The target is a DUF4259 domain-containing protein from Streptomyces. Its binding site spans a helical surface, a proline-rich loop and a short strand at the C-terminus.

Target sequence: MGTWDIGPFDNDTAADFAGNLDEAALEEREAMIRGVLKRAAGPADFLGIHDGERAVGAAALVVAQHSDCDRPCSNYGPSEPLPELPADLRMLAVDALDQVVSNQSELAELWAEAANWSKWRQDITRLRDVLDPPIPPQEEALFEI

The starting design, an 84-residue minibinder: GEKTVRIYPYKPGKYTIFFIRVKKDGKERNLPIWLEDADKLSNKEILEKIIEQFKFFLKKGYPKAREFAKFATVEDLKKLLKLQ

Predicted starting complex, target first:
Amino acid sequence: MGTWDIGPFDNDTAADFAGNLDEAALEEREAMIRGVLKRAAGPADFLGIHDGERAVGAAALVVAQHSDCDRPCSNYGPSEPLPELPADLRMLAVDALDQVVSNQSELAELWAEAANWSKWRQDITRLRDVLDPPIPPQEEALFEI
Amino acid sequence: GEKTVRIYPYKPGKYTIFFIRVKKDGKERNLPIWLEDADKLSNKEILEKIIEQFKFFLKKGYPKAREFAKFATVEDLKKLLKLQ
């Protein structure tokens, strides 16, 4: 009932987070996104479903700001503008998404029982890979020791 | 013992990703560093910013950076800077 598709904001928790961002002052929105990502990326040995859901939503916002996409990525994301997000949120988003798909993630455990779990995992990986793509075929190193 | 540290640029959009790749004792680790407008910077300036960002990630304790730090140090990157 609280999740209707695999998209980053296609669940009640992430959609509520988007609404909370819309309600917050513009200057508070970065800290809210950072906090969500930090909870998911932290050294905890357990990531609960709702922390995972918010982390996917927050990571999608980081990706959207740093891609060439000029269209909304989800119908249920925040409707208000975000400030320019600091570059370090990319590292935090990568760490968070890696935890979301890890064996310590309750959200991943829940999706593992679903018929479309591979599509969900693939979509999370696709999101992560925008920020930290698989290393492309290498030409010459720019720096080497 | 000795190790290899290489940095590779990749520009998928408005920012450039610098992959720091370390090989040590038959193992390989990678750390991405994102810099905007890097094509406006000299190689020395790029390295200075990469070092600054790596230090920052370590200070913040980001898991990927902490794992990478088991294989390569800020001092390794400073050696590259001295060669510029």
């Amino acid at each position: 009932m609280g999740t209707w598709d695999i998209g980053p904001f296609d669940n009640d928790t992430a959609a509520d987070f988007a609404g909370n961002l819309d309600e917050a002052a513009l200057e508070e929105r970065e800290a809210m996104i950072r906090g969500v990502l930090k909870r998911a990326a932290g050294p905890a040995d357990f990531l609960g479903i709702h922390d995972g859901e918010r982390a996917v939503g927050a990571a999608a916002l980081v990706v959207a700001q740093h891609s060439d996409c000029d269209r909304p990525c989800s119908n249920y994301g925040p409707s208000e503008p975000l400030p320019e997000l600091p570059a370090d949120l990319r590292m935090l988003a990568v760490d968070a998404l890696d935890q979301v798909v890890s064996n310590q993630s309750e959200l991943a455990e829940l999706w593992a029982e679903a018929a479309n779990w591979s599509k969900w995992r693939q979509d999370i990986t696709r999101l992560r890979d925008v920020l930290d793509p698989p290393i492309p075929p290498q030409e010459e190193a720019l720096f080497e020791i | 013992g000795e190790k290899t540290v290489r940095i590779y640029p990749y520009k998928p959009g408005k920012y450039t990703i610098f992959f720091i790749r370390v090989k040590k004792d038959g193992k390989e680790r990678n750390l991405p560093i994102w810099l905007e407008d890097a094509d406006k910077l000299s190689n020395k300036e790029i390295l200075e910013k990469i070092i600054e960002q790596f230090k920052f990630f370590l200070k913040k304790g980001y898991p990927k950076a902490r794992e990478f730090a088991k294989f390569a140090t800020v001092e390794d990157l400073k050696k590259l800077l001295k060669l510029q």

All structures and effects described here come from a prediction model, and real binding may differ. Each candidate is made from, and compared with, the best design so far, called the reference. Edits are always to the binder.

What does R6Y do in the binder's first strand? Predicted affinity falls. Tyrosine still lies against target A141 and E144, but it cannot form arginine's salt bridge to E144, which probably accounts for the drop. Binder P9 also loses contact with target L142.

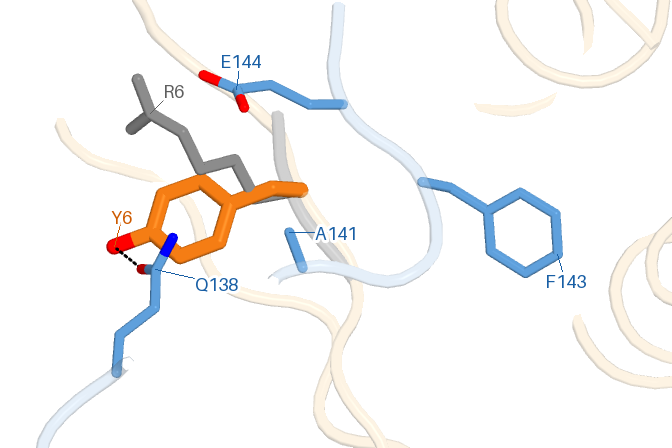
R6Y near target A141, F143 and E144, with the old side chain gray, the new one orange and target residues blue. Throughout, dashed lines are the polar contacts of just the one model drawn; some don't hold up in repeat predictions, and the text doesn't count them.

How does L80R, in the third helix, fare? It is expected to reduce affinity. Leucine rests against target F143, E144 and I145. Arginine keeps F143 and I145 and hydrogen-bonds to the E144 backbone, but that may not repay placing a charge between hydrophobic side chains.

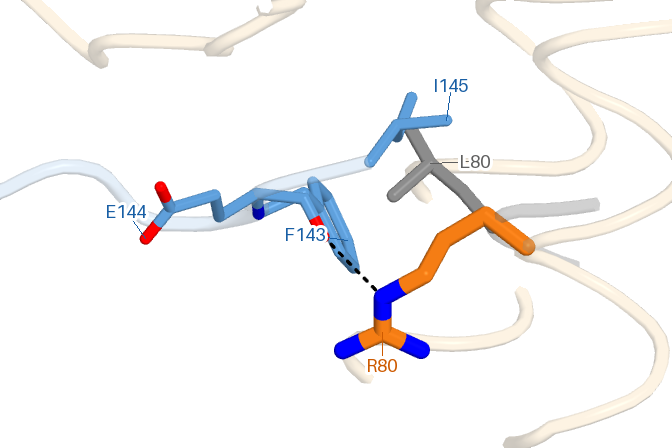
L80R beside target F143, E144 and I145.

What happens when I17Q in the second strand joins K64E in the second helix? Predicted affinity falls sharply, and no reliable binding pose emerges. In the reference, I17 touches target P133, while K64 forms a salt bridge with target D132 and a backbone hydrogen bond to D95. Glutamate might be repelled by those acids, though either edit could be responsible.

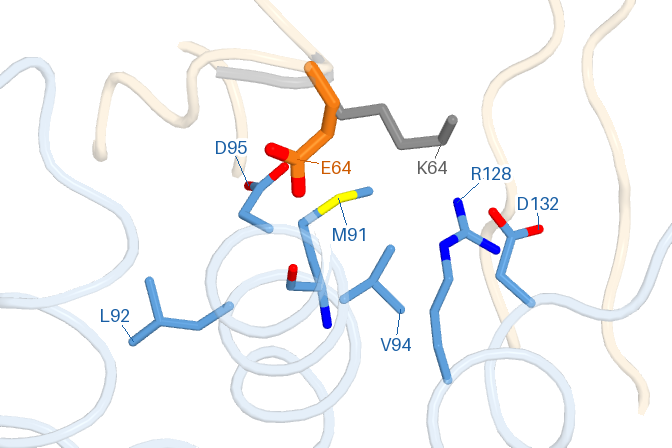
K64E, overlaid on the reference pose, among target M91, D95, R128 and D132.

What about F19N, in the second strand? This candidate is predicted to bind more tightly and becomes the reference. Phenylalanine lies against target P133 and I135. Asparagine keeps I135 and hydrogen-bonds to target D132, as binder N30 now does too. A small polar group seems to suit this acidic spot in the loop.

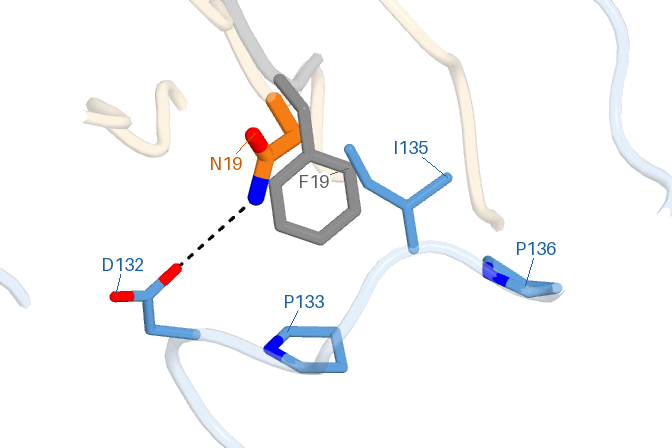
F19N beside target D132, P133 and I135.

How does R6K compare? It is expected to hurt considerably. Lysine keeps the positive charge and still touches target A141 and E144, yet the salt bridge disappears, as does binder N19's hydrogen bond to target D132. Arginine's longer reach and broad guanidinium group may matter more than charge alone.

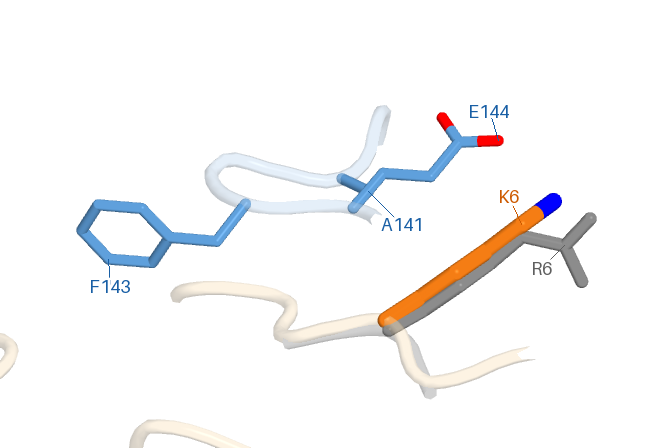
R6K near target A141, F143 and E144.

What follows from I7E, in the first strand? The candidate is predicted to bind far more weakly, with no dependable pose. I7 pairs its backbone with target L142 and F143 and sets its side chain against the F143 ring. A carboxylate would probably be costly to bury there.

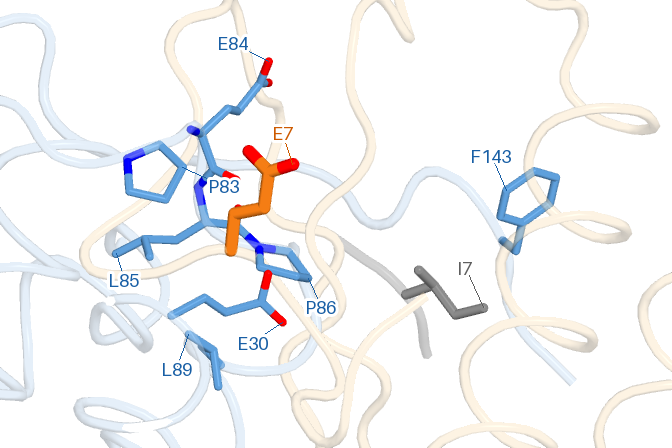
I7E, overlaid on the reference pose, with target E84, L85, P86 and F143 among the residues drawn.

What do P32Y in the third strand and K79R in the third helix do together? They are expected to reduce affinity greatly, and the model cannot place the binder with confidence. P32 normally sits against target M91 and D132, and K79 against target I145. Tyrosine could crowd the space proline fills, but the edits cannot be judged separately.

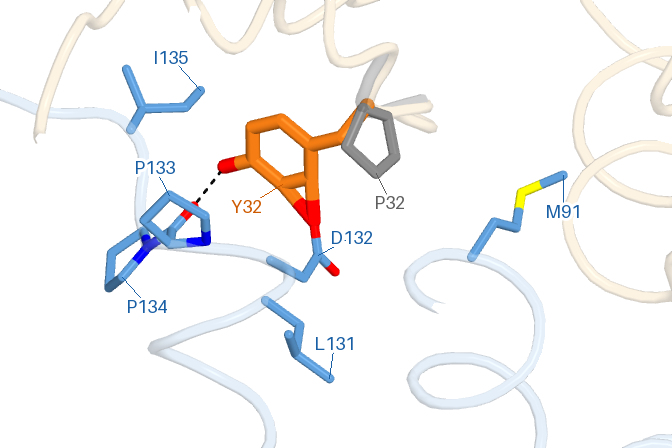
P32Y near target M91, L131, D132 and P133.

How do V5T in the first strand, F56V in the first helix and P63K in the second helix combine? Predicted affinity rises, and all three are carried forward. T5 keeps the backbone pairing with target I145 but loses valine's packing. V56 gives up contact with target D88, which binder K60 now touches. Where proline rested on target D95, K63 hydrogen-bonds to that residue through its backbone and also bonds to the backbone of target A41. These polar contacts may contribute, though no single edit can be credited.

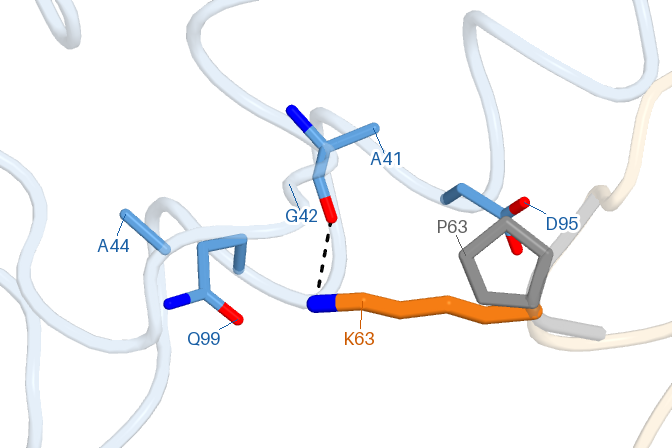
P63K near target A41, D95 and Q99.

What is the effect of N43D, in the first helix? Predicted affinity is essentially unchanged, so the reference stands. Aspartate touches target F143 just as the similarly shaped asparagine does, suggesting that this position tolerates a charge.

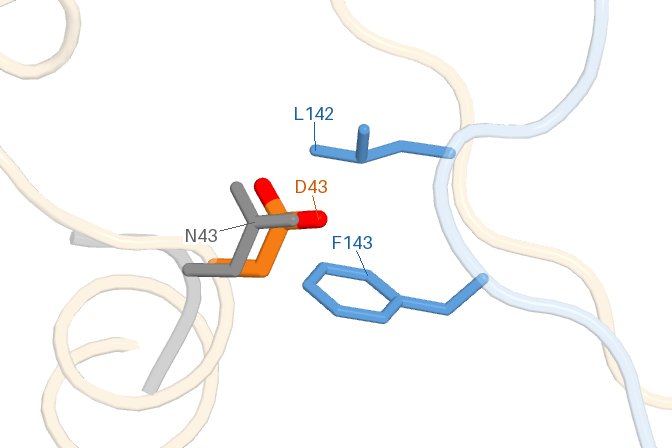
N43D beside target L142 and F143.

What about K3G with Y10K, both in the first strand? The pair is expected to hurt. Position 3 only grazes target I145 either way, and K10 still touches target P133. Aromatic rings often stack well on proline, and glycine can loosen a strand, but the contacts themselves do not explain the decline.

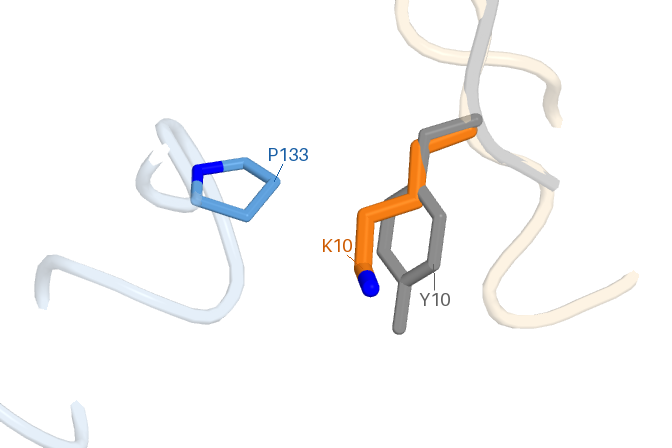
Y10K beside target P133.

How does L47E, in the first helix, turn out? Predicted affinity drops steeply. Leucine packs against target F143, whereas glutamate makes no lasting target contact. Binder T5's pairing with target I145 and R6's salt bridge to target E144 vanish too, suggesting that hydrophobic packing around F143 steadies the whole target strand.

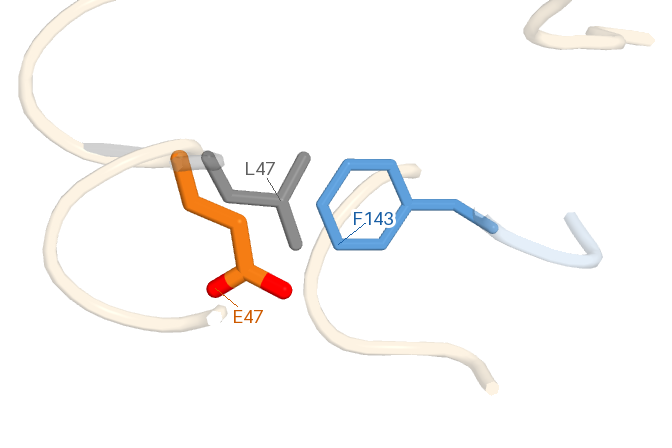
L47E near target F143.

What comes of F57R in the first helix with L83I in the third? Binding is predicted to be much weaker, and no credible pose is found. In the reference, F57 covers target D88 and M91, and L83 touches target I145. Arginine might pair with D88 but is probably a poor substitute for a ring against methionine, although L83I may share the blame.

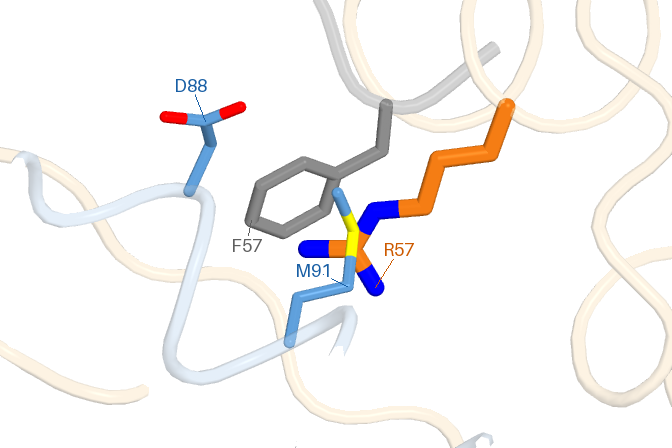
F57R beside target D88 and M91.

What if T5A and R6Q in the first strand accompany K60D in the first helix? The set is expected to hurt badly, leaving the pose uncertain. Alanine could in principle keep T5's backbone pairing with target I145. Glutamine, however, cannot form a salt bridge with target E144, and D60 would put an acid where lysine meets target D88. Either could contribute.

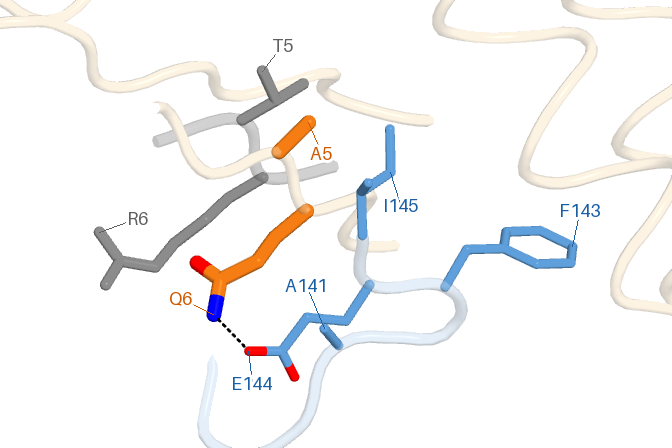
R6Q and T5A along target A141, F143, E144 and I145.

How does Y15L, in the second strand, compare? It is expected to make little difference and is not kept. Tyrosine packs against target R90 and hydrogen-bonds to it, while leucine touches target H66 instead. The R90 contact appears replaceable.

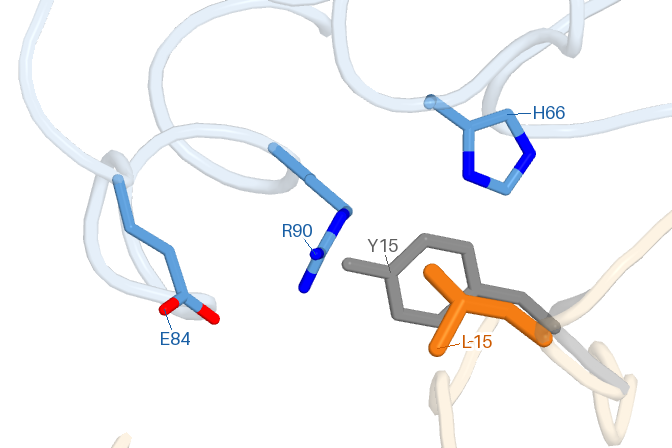
Y15L near target H66, E84 and R90.

What do R6H, I17E and P32A, one in each strand, do together? Predicted affinity falls a long way, with no trustworthy pose. Histidine is unlikely to reproduce the salt bridge to target E144, glutamate brings charge to target P133, and alanine offers less surface to target M91 and D132. Their separate effects are unknown.

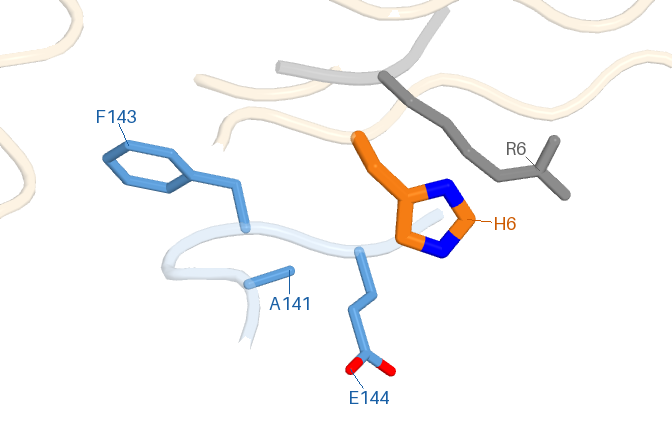
R6H near target A141, F143 and E144.

And R6F with L31F, in the first and third strands? This candidate is predicted to bind far more weakly and has no well-defined pose. Phenylalanine at position 6 cannot form the salt bridge to target E144, and a ring at 31 may be too bulky where leucine meets target M91. Neither effect is isolated.

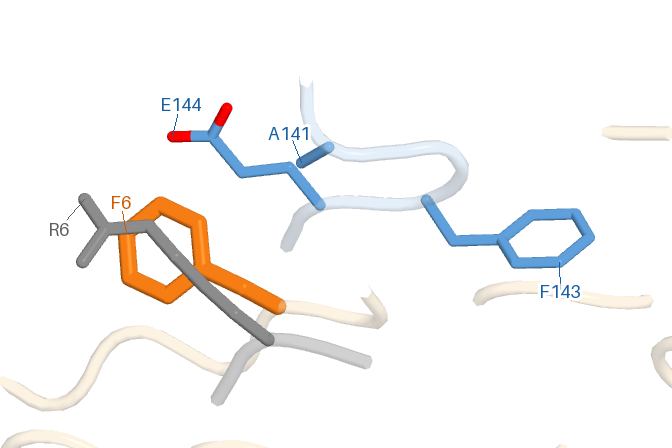
R6F near target A141, F143 and E144.

What happens with I7L in the first strand plus N43S and L47F in the first helix? They are expected to reduce affinity substantially. The original residues all touch target F143, but the pose shifts and none of the replacements holds a steady target contact. Since positions 7 and 47 stay hydrophobic, shape probably matters here as well.

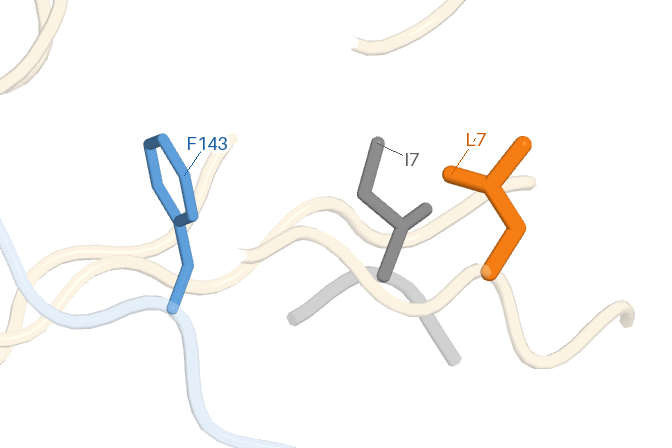
I7L near target F143.

What does F57G do alone? Predicted affinity falls markedly. Phenylalanine lies against target D88 and M91, whereas glycine only brushes M91, and binder P32 loses its M91 contact too. Removing the ring probably leaves a gap in the packing, and glycine may also destabilize the helix.

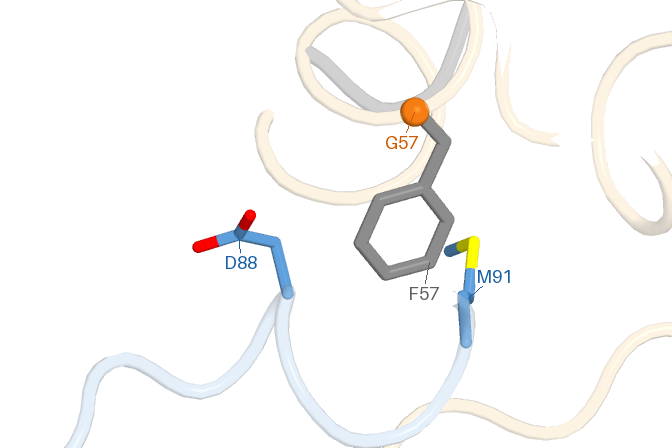
F57G near target D88 and M91.

How do P12K in the first strand and R66K in the second helix fare? They are expected to enhance affinity, and both are kept. Proline merely grazes target D68, while K12 lies against target H66 and hydrogen-bonds to its backbone. Binder position 66 has no steady target contact before or after, so P12K is the likelier cause, though it is not tested alone. Binder N19 also gains a hydrogen bond to the target P133 backbone and K60 a salt bridge to target D88, while Y15 leaves target R90.

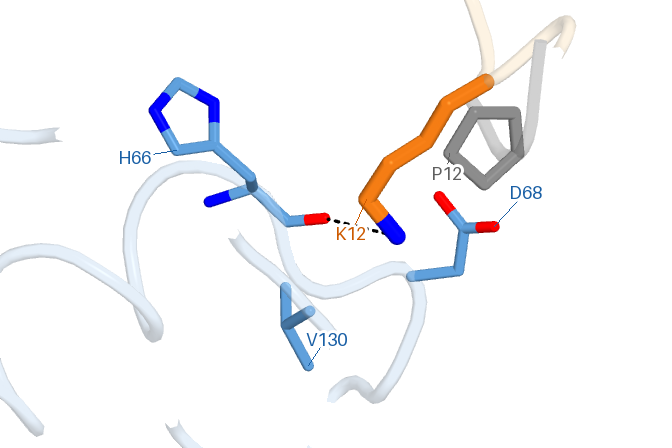
P12K near target H66, D68 and V130.

That candidate is the best overall. It carries V5T, P12K, F19N, F56V, P63K and R66K, has a confidently modelled interface, and is predicted to bind much more tightly than the starting design.

Final sequence: GEKTTRIYPYKKGKYTIFNIRVKKDGKERNLPIWLEDADKLSNKEILEKIIEQFKVFLKKGYKKAKEFAKFATVEDLKKLLKLQ

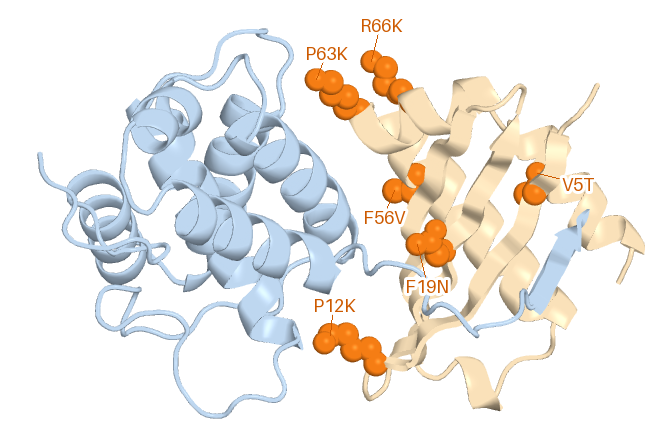
The final complex, with the target pale blue, the binder pale orange and side chains that differ from the start as orange spheres.

Along the target's terminal strand, the predictions favor backbone pairing through binder positions 5 and 7, arginine at 6 for target E144, and well-fitting hydrophobic side chains around target F143, notably I7, L47 and L80. On the helical surface, they favor keeping the F57 ring against target M91, supported by L31 and P32. The best design also uses binder W34 against target R90 and L131, and Y62 against target R34 and D88, though neither is varied.

Around these hydrophobic patches, the predictions favor polar partners: asparagine at binder 19 beside the loop holding target D132 and P133 and, with less certain individual credit, lysines at 12, 60, 63 and 64 near target H66, D88, D95 and D132. Binder positions 15 and 43 each tolerate the one alternative tried alone. The predictions argue against charge at binder 7, 47 or 80, against stripping the side chain from 57, and against replacing R6, even with lysine.